# Mutations in a minibinder against a Nitrospirota KilA-N protein

The target was a KilA-N DNA-binding domain-containing protein from Nitrospirota.

Target sequence, possibly a single domain: MPENQLNGRSLSVIAKDIAEGFVTMNPQLLKRFSAENYKELHQFLRKSQKDIRGQNFPTKDVLAIRKRNVRLQRLHQAVTIVEYSAREKRIPLL

Starting binder: SNKEIDALVTDEIIKLIKKLIKEILPKEAELQTKKLIRFQLKNNPEGLLEYLDALEGEAKDPKKYAKEFKIAKKVVKKIIKIKDNQ

Folding the sequences together gives this model.
Amino acid sequence: MPENQLNGRSLSVIAKDIAEGFVTMNPQLLKRFSAENYKELHQFLRKSQKDIRGQNFPTKDVLAIRKRNVRLQRLHQAVTIVEYSAREKRIPLL
Amino acid sequence: SNKEIDALVTDEIIKLIKKLIKEILPKEAELQTKKLIRFQLKNNPEGLLEYLDALEGEAKDPKKYAKEFKIAKKVVKKIIKIKDNQ
């Protein structure tokens, strides 16, 4: 079974689901991840952060600002958990 | 220096940040343990600053915690400045 999947989903889809709030990152999701899975998920999460940061700020659109903020919060928490868990397992990221 | 950063990463600041998360996003507070907050302060203070800005934008009453956010962000910005000078 490919280690880059969770319940049959690719890690790129998992990262998108995390940003949208359909998946909440927690340490249990990383329990059976290989070192390569950590690196890939970390890359997809960081790419999502960069994509959102690179979008024009929706200055007068309160709902769009909230959506942007919440997505960045979810991604930051996920990146933090992945990085901390990788450090505990001595898996180098970037 | 790392000694300067360690002096800024106090239990008081960690507890303050965790309190702010708990008051605004209580579900996330359970996942943002003291260990993870300490890790962010030391290893990704820029990301933590962005997170605190977003968290403040989610506050129902922005005036209620304005002083606390100012304190927390000031400490995080000091850590960023020290790391930038290394």
């Amino acid at each position: 079974m490919p280690e880059n999947q969770l319940n049959g989903r690719s890690l790129s889809v998992i990262a998108k689901d995390i940003a949208e709030g359909f998946v909440t990152m927690n340490p249990q999701l990383l329990k059976r991840f290989s070192a390569e899975n950590y690196k890939e998920l970390h890359q997809f999460l960081r790419k999502s952060q960069k994509d959102i940061r690179g979008q024009n700020f929706p200055t007068k659109d309160v709902l769009a600002i909230r959506k942007r903020n919440v997505r960045l919060q979810r991604l930051h928490q996920a990146v933090t958990i992945v990085e901390y868990s990788a450090r505990e397992k001595r898996i180098p990221l970037l | 220096s790392n000694k300067e950063i360690d002096a800024l990463v106090t239990d008081e600041i960690i507890k303050l940040i965790k309190k702010l998360i708990k008051e605004i996003l209580p579900k996330e507070a359970e996942l943002q343990t003291k260990k993870l907050i300490r890790f962010q302060l030391k290893n990704n203070p820029e990301g933590l600053l962005e997170y605190l800005d977003a968290l403040e934008g989610e506050a129902k009453d922005p005036k209620k915690y304005a002083k606390e956010f100012k304190i927390a962000k000031k400490v995080v910005k000091k850590i960023i400045k020290i790391k930038d000078n290394q």

All structures and binding effects described here were predicted by computation, not measured in experiments.

1. The first candidate combined the binder mutations L36P and E58P. L36, in helix 4, lay against target Y84, while E58, in helix 5, formed a salt bridge with target R66 and touched V70. The pair was strongly disfavored by the calculation, and no reliable binding pose emerged. Either proline may have disrupted its helix.

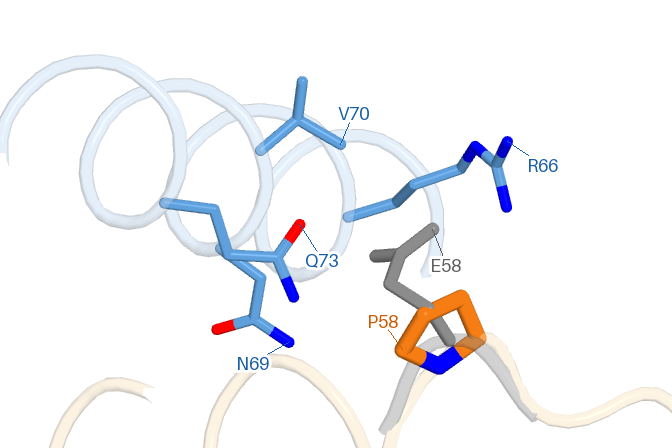
E58P overlaid on the baseline pose near target R66, N69, V70 and Q73, with the old side chain gray, the new one orange and target residues blue. In every panel, a dashed line is a polar contact in that particular model; the text follows the consensus of the predictions, so the two can differ.

2. L31K changed a helix 3 leucine resting on target Q77, and E50W changed the helix 5 glutamate paired with target R53. This candidate was predicted to bind far worse than the baseline, still the starting design. Its placement was uncertain, but losing either a nonpolar contact or a charge pair could have contributed.

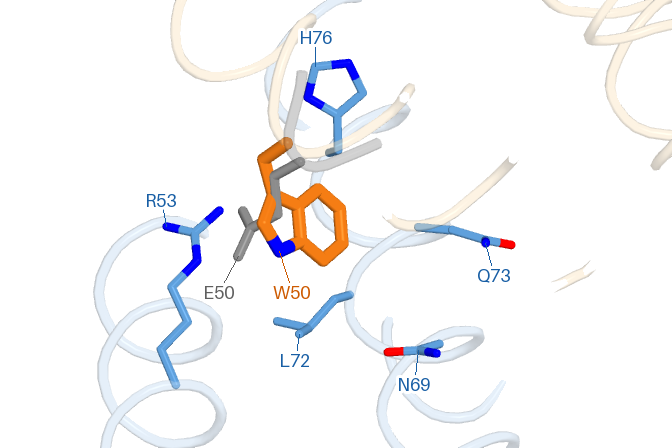
E50W with target R53, N69, L72, Q73 and H76.

3. Q40Y and L48Q came next. In helix 4, Q40 hydrogen-bonded to target H76 and touched T80; in helix 5, L48 only grazed H76. The combination was predicted to be very damaging and gave no dependable complex. Tyrosine may have been too bulky, or the leucine may have supported the binder's fold.

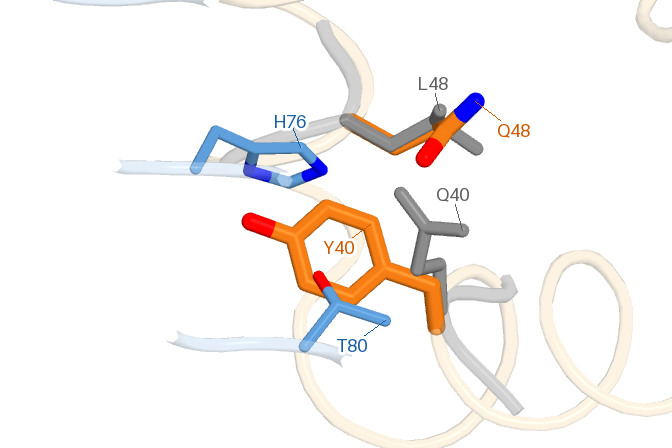
Q40Y and L48Q overlaid on the baseline pose near target H76 and T80.

4. L48K alone replaced the same leucine at the edge of target H76. It was predicted to bind worse, with the pose unresolved. Since L48 made so little target contact, the charge may have disturbed packing within the binder.

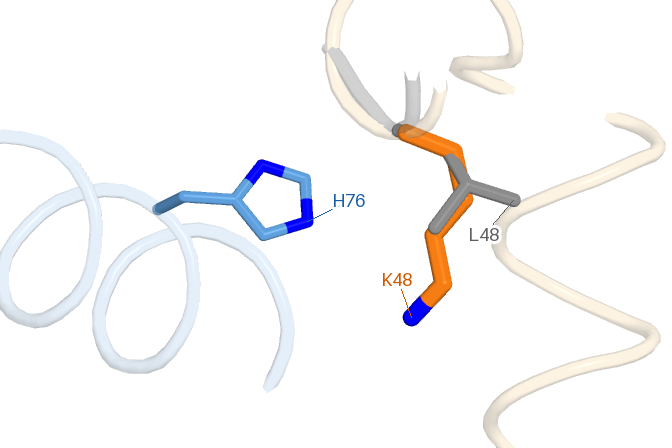
L48K overlaid on the baseline pose near target H76.

5. Q32L altered a loop residue that brushed target H76 and Q77, while E50Q neutralized the partner of target R53. The calculation strongly disfavored this candidate and could not place it reliably. Losing the salt bridge was a plausible cost, though inseparable here from the loop mutation.

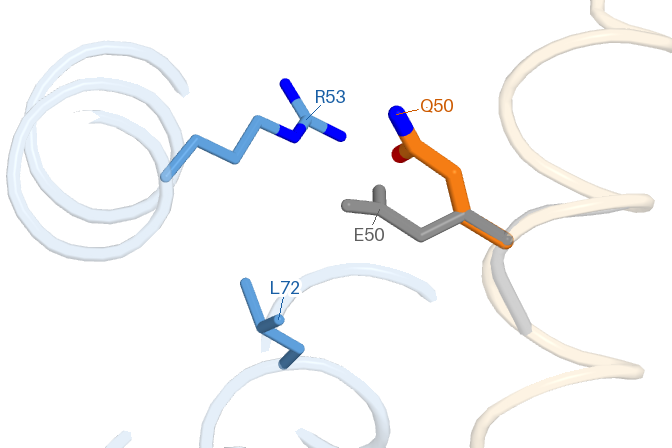
E50Q overlaid on the baseline pose near target R53 and L72.

6. E28K reversed the charge of a helix 3 residue lying against target Q77, and E58D shortened the side chain reaching target R66 and V70. Predicted binding was worse, and the bound arrangement was unclear. Lysine may have suited this arginine-rich surface poorly, or aspartate may have misplaced its charge.

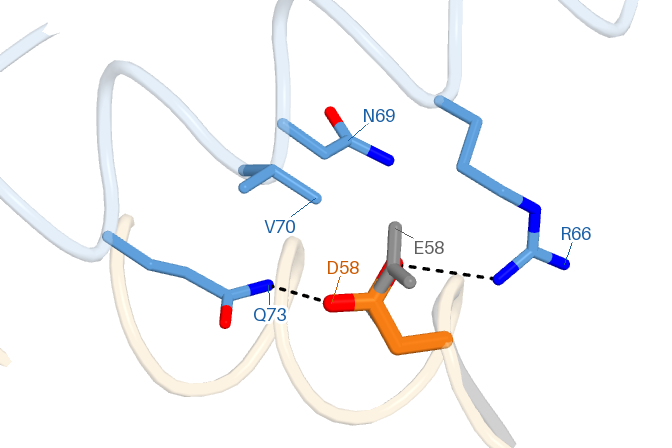
E58D with target R66, N69, V70 and Q73.

7. K35L changed a helix 4 residue in marginal contact with target Y84, and Y51K changed a helix 5 tyrosine set against target Q73 and H76. Together they were predicted to be highly damaging. Loss of the aromatic ring was a possible cause, but there was no trustworthy pose to inspect.

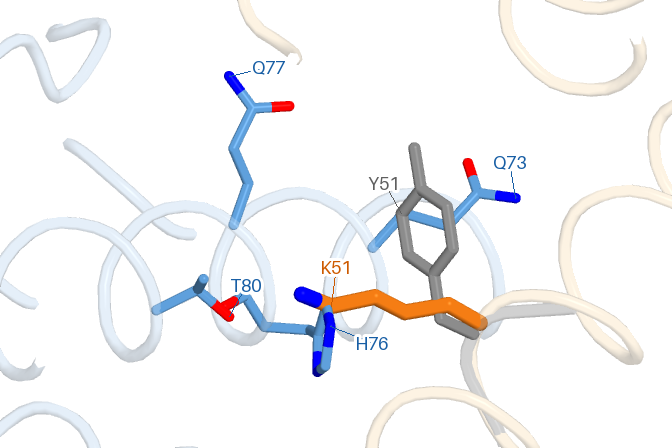
Y51K overlaid on the baseline pose near target Q73, H76, Q77 and T80.

8. L55Q replaced a helix 5 leucine that scarcely reached target Q73. It was predicted to bind better and became the baseline. Q55 also made only glancing contact with Q73, while binder L36 gained packing against target I81. An amide may have suited this polar neighborhood, but the local contacts did not explain the gain.

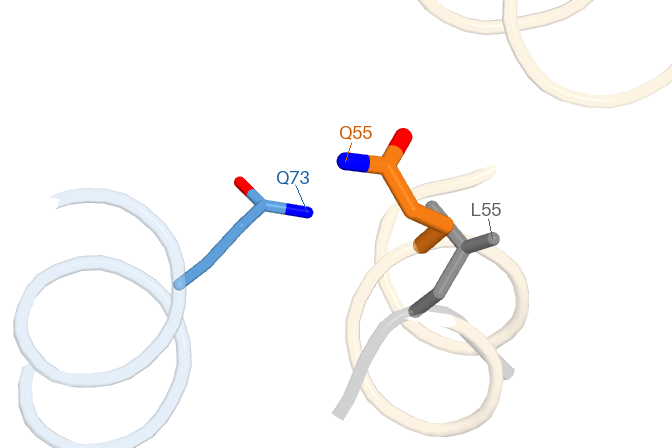
L55Q with target Q73.

9. Q32L was made alone, at a loop glutamine that now just brushed target Q77. It was predicted to bind far worse than the new baseline. With no reliable pose the cause stayed open, though leucine's branched shape may have fitted the loop badly.

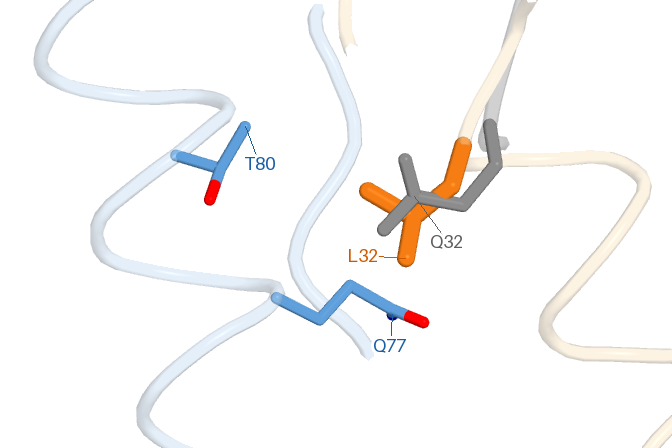
Q32L with target Q77 and T80.

10. E58K reversed the charge of the glutamate that lay against target R66 and formed a salt bridge with it. The calculation strongly disfavored it and settled on no clear pose. Repulsion between lysine and R66 was a likely reason.

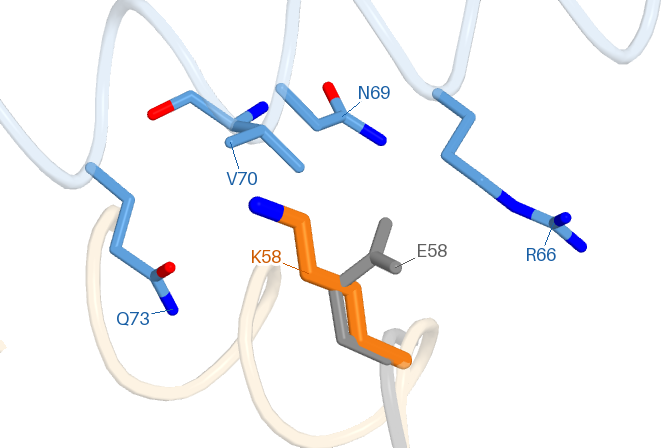
E58K overlaid on the baseline pose near target R66, N69, V70 and Q73.

11. E58N exchanged that same partner of target R66 for a shorter, neutral amide. It was predicted to be advantageous and joined L55Q in the baseline. N58 packed against target R66 and N69, made backbone-mediated hydrogen bonds with R66, and hydrogen-bonded to N69. Binder L25 also gained contact with target Q73. The close polar network apparently outweighed the lost salt bridge.

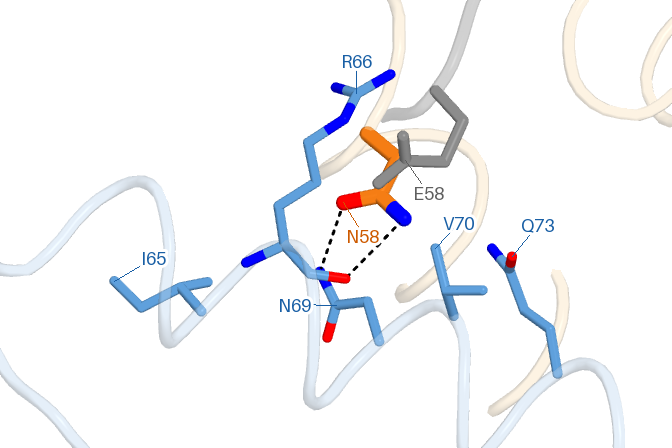
E58N with target I65, R66, N69, V70 and Q73.

12. Q40S and N43E both fell in helix 4, where Q40 hydrogen-bonded to target H76 and touched T80, and N43 grazed target R87. The calculation favored the pair, and both were carried forward. S40 hydrogen-bonded to both H76 and T80, while E43 lay against R87 in a salt bridge. The compact hydroxyl, the complementary charge or both could have helped.

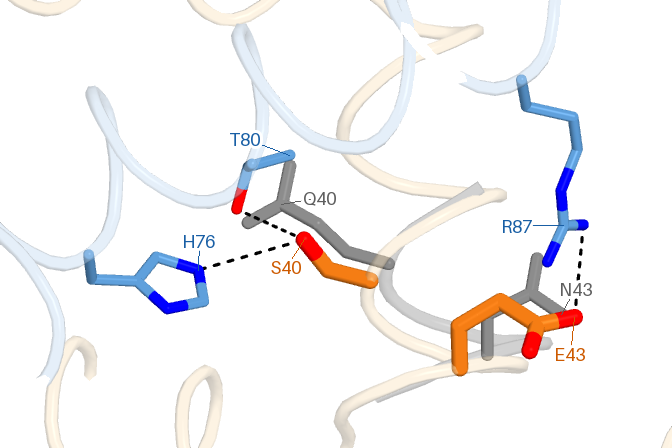
Q40S and N43E with target H76, T80 and R87.

13. Q32K replaced the loop glutamine, which by now rested against target Q77. It was predicted to bind worse. K32 held no consistent target contact, and binder S40 lost its hydrogen bond to target T80, although binder L31 gained packing there. A flexible, charged side chain probably settled poorly on this patch.

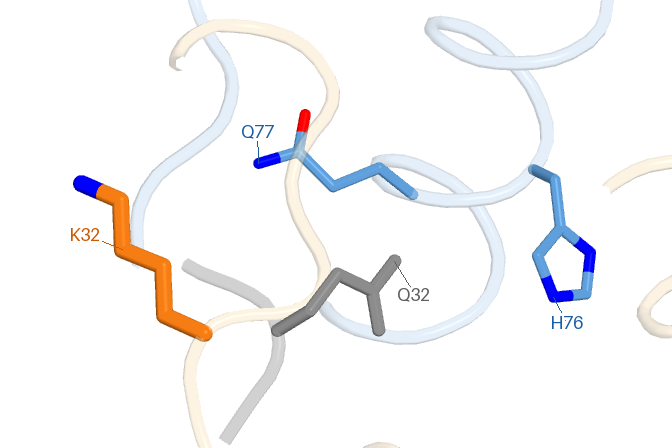
Q32K with target H76 and Q77.

14. L36R changed the leucine nestled against target T80, I81 and Y84. It was predicted to be very damaging. R36 kept I81 and Y84 but lost T80; binder Y51 lost a backbone hydrogen bond to target Q73, and binder L31 gained contact with target N26. This largely nonpolar patch probably accommodated leucine more easily than a long, charged residue.

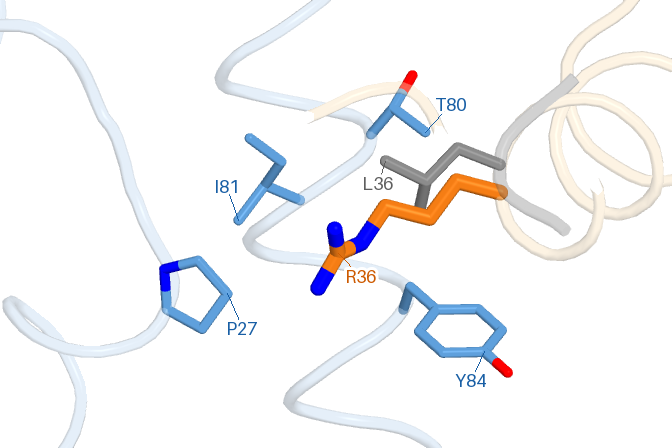
L36R with target P27, T80, I81 and Y84.

15. E28Y and E50D altered two salt-bridging residues: E28 now paired with target R74, while E50 paired with target R53 and touched L72. The candidate was predicted to bind far worse. Y28 traded its salt bridge for packing against target T24 and Q77, D50 kept R53 but lost L72, and binder L31 left Q77. The missing charge pair or the shorter reach may have been responsible.

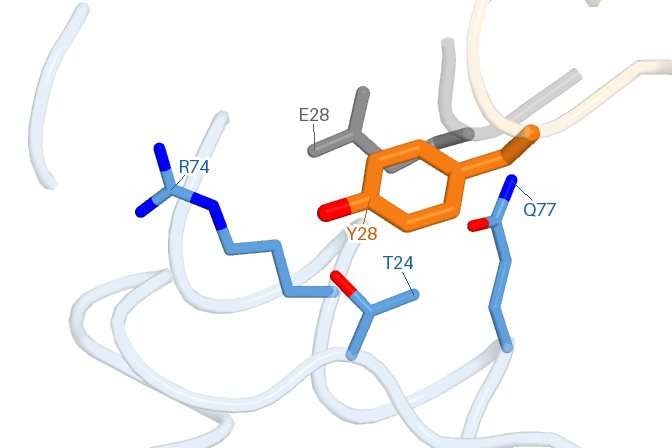
E28Y with target T24, R74 and Q77.

16. E50F and Y51L changed neighbors in helix 5. E50 engaged target R53 and L72, while Y51 lay against target Q73 and H76, with a backbone hydrogen bond to Q73. The calculation strongly disfavored the pair. Both replacements kept their packing, but the salt bridge and hydrogen bond disappeared, as did the bond from binder S40 to target T80. Binder A54 exchanged packing against Q73 for a backbone hydrogen bond to target N69, and binder Q55 settled against Q73. Nonpolar contact alone seemed insufficient here.

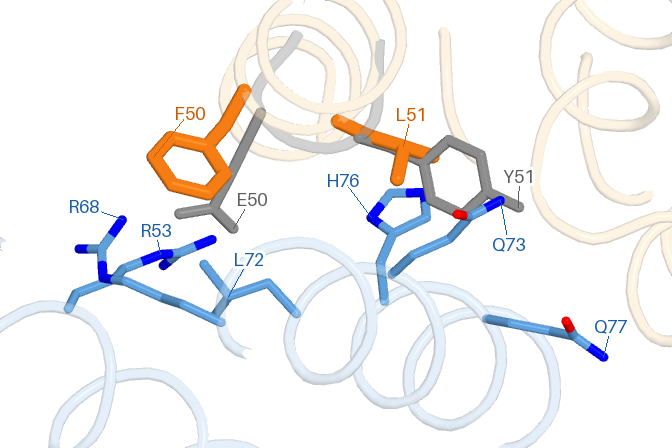
E50F and Y51L with target R53, R68, L72, Q73, H76 and Q77.

17. L25Y and Q32F put aromatic rings at two loop positions, where L25 touched target Q73 and Q32 touched target Q77. The candidate was predicted to bind better and became the baseline. Y25 had no persistent target contact, whereas F32 spread across target H76, Q77 and T80. Binder E28 gained a backbone hydrogen bond to Q77, binder N44 reached H76, binder L31 moved from Q77 to target N26, and binder S40 lost its bond to T80. The broad ring of F32 offered a plausible explanation, but its effect was not separated from that of L25Y.

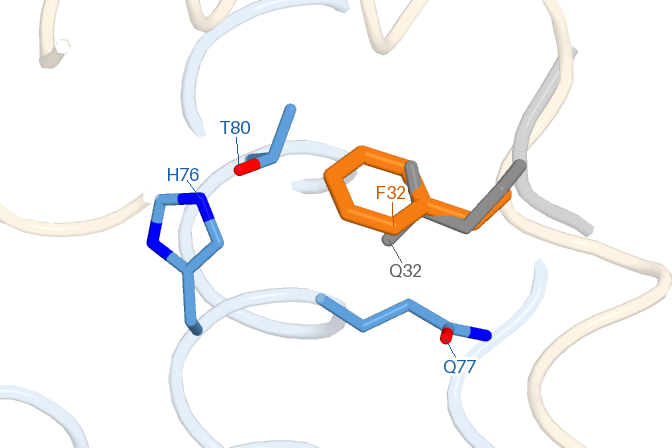
Q32F with target H76, Q77 and T80.

Candidate 17 was the best overall and was predicted to bind far better than the starting design. It carried L25Y, Q32F, Q40S, N43E, L55Q and E58N.

Final binder: SNKEIDALVTDEIIKLIKKLIKEIYPKEAELFTKKLIRFSLKENPEGLLEYLDAQEGNAKDPKKYAKEFKIAKKVVKKIIKIKDNQ

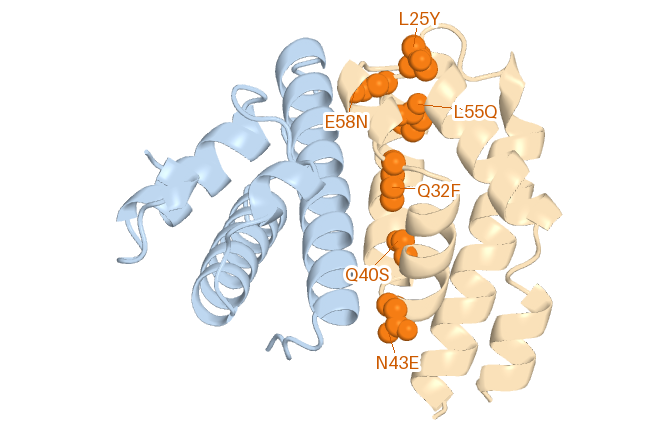
The final complex, with the target pale blue, the binder pale orange and side chains that differ from the start as orange spheres.

Overall, the predictions favored nonpolar and aromatic side chains along the target stretch from H76 to R87. Binder F32 covered H76, Q77 and T80, L36 met T80, I81 and Y84, and the unmutated F39 lay against E83, Y84 and R87. Binder Y51 added packing and hydrogen bonds around target Q73, H76 and Q77.

Around these contacts, the predictions favored polar residues. Glutamates at binder positions 28 and 50 paired with target R74 and R53, although neither was mutated alone. Asparagine at binder 58, facing target R66 and N69, and glutamine at 55, which ultimately hydrogen-bonded to target Q73, were each favored individually. Binder S40, beside target H76, was favored together with E43, whose salt bridge was not among the final contacts.

The clearest binder choices to avoid, by the calculation, were positive charges at 32, 36, 48 and 58, and leucine at 32. Helix prolines and replacements of E28, E50 or Y51 were also disfavored, but only as parts of double mutations.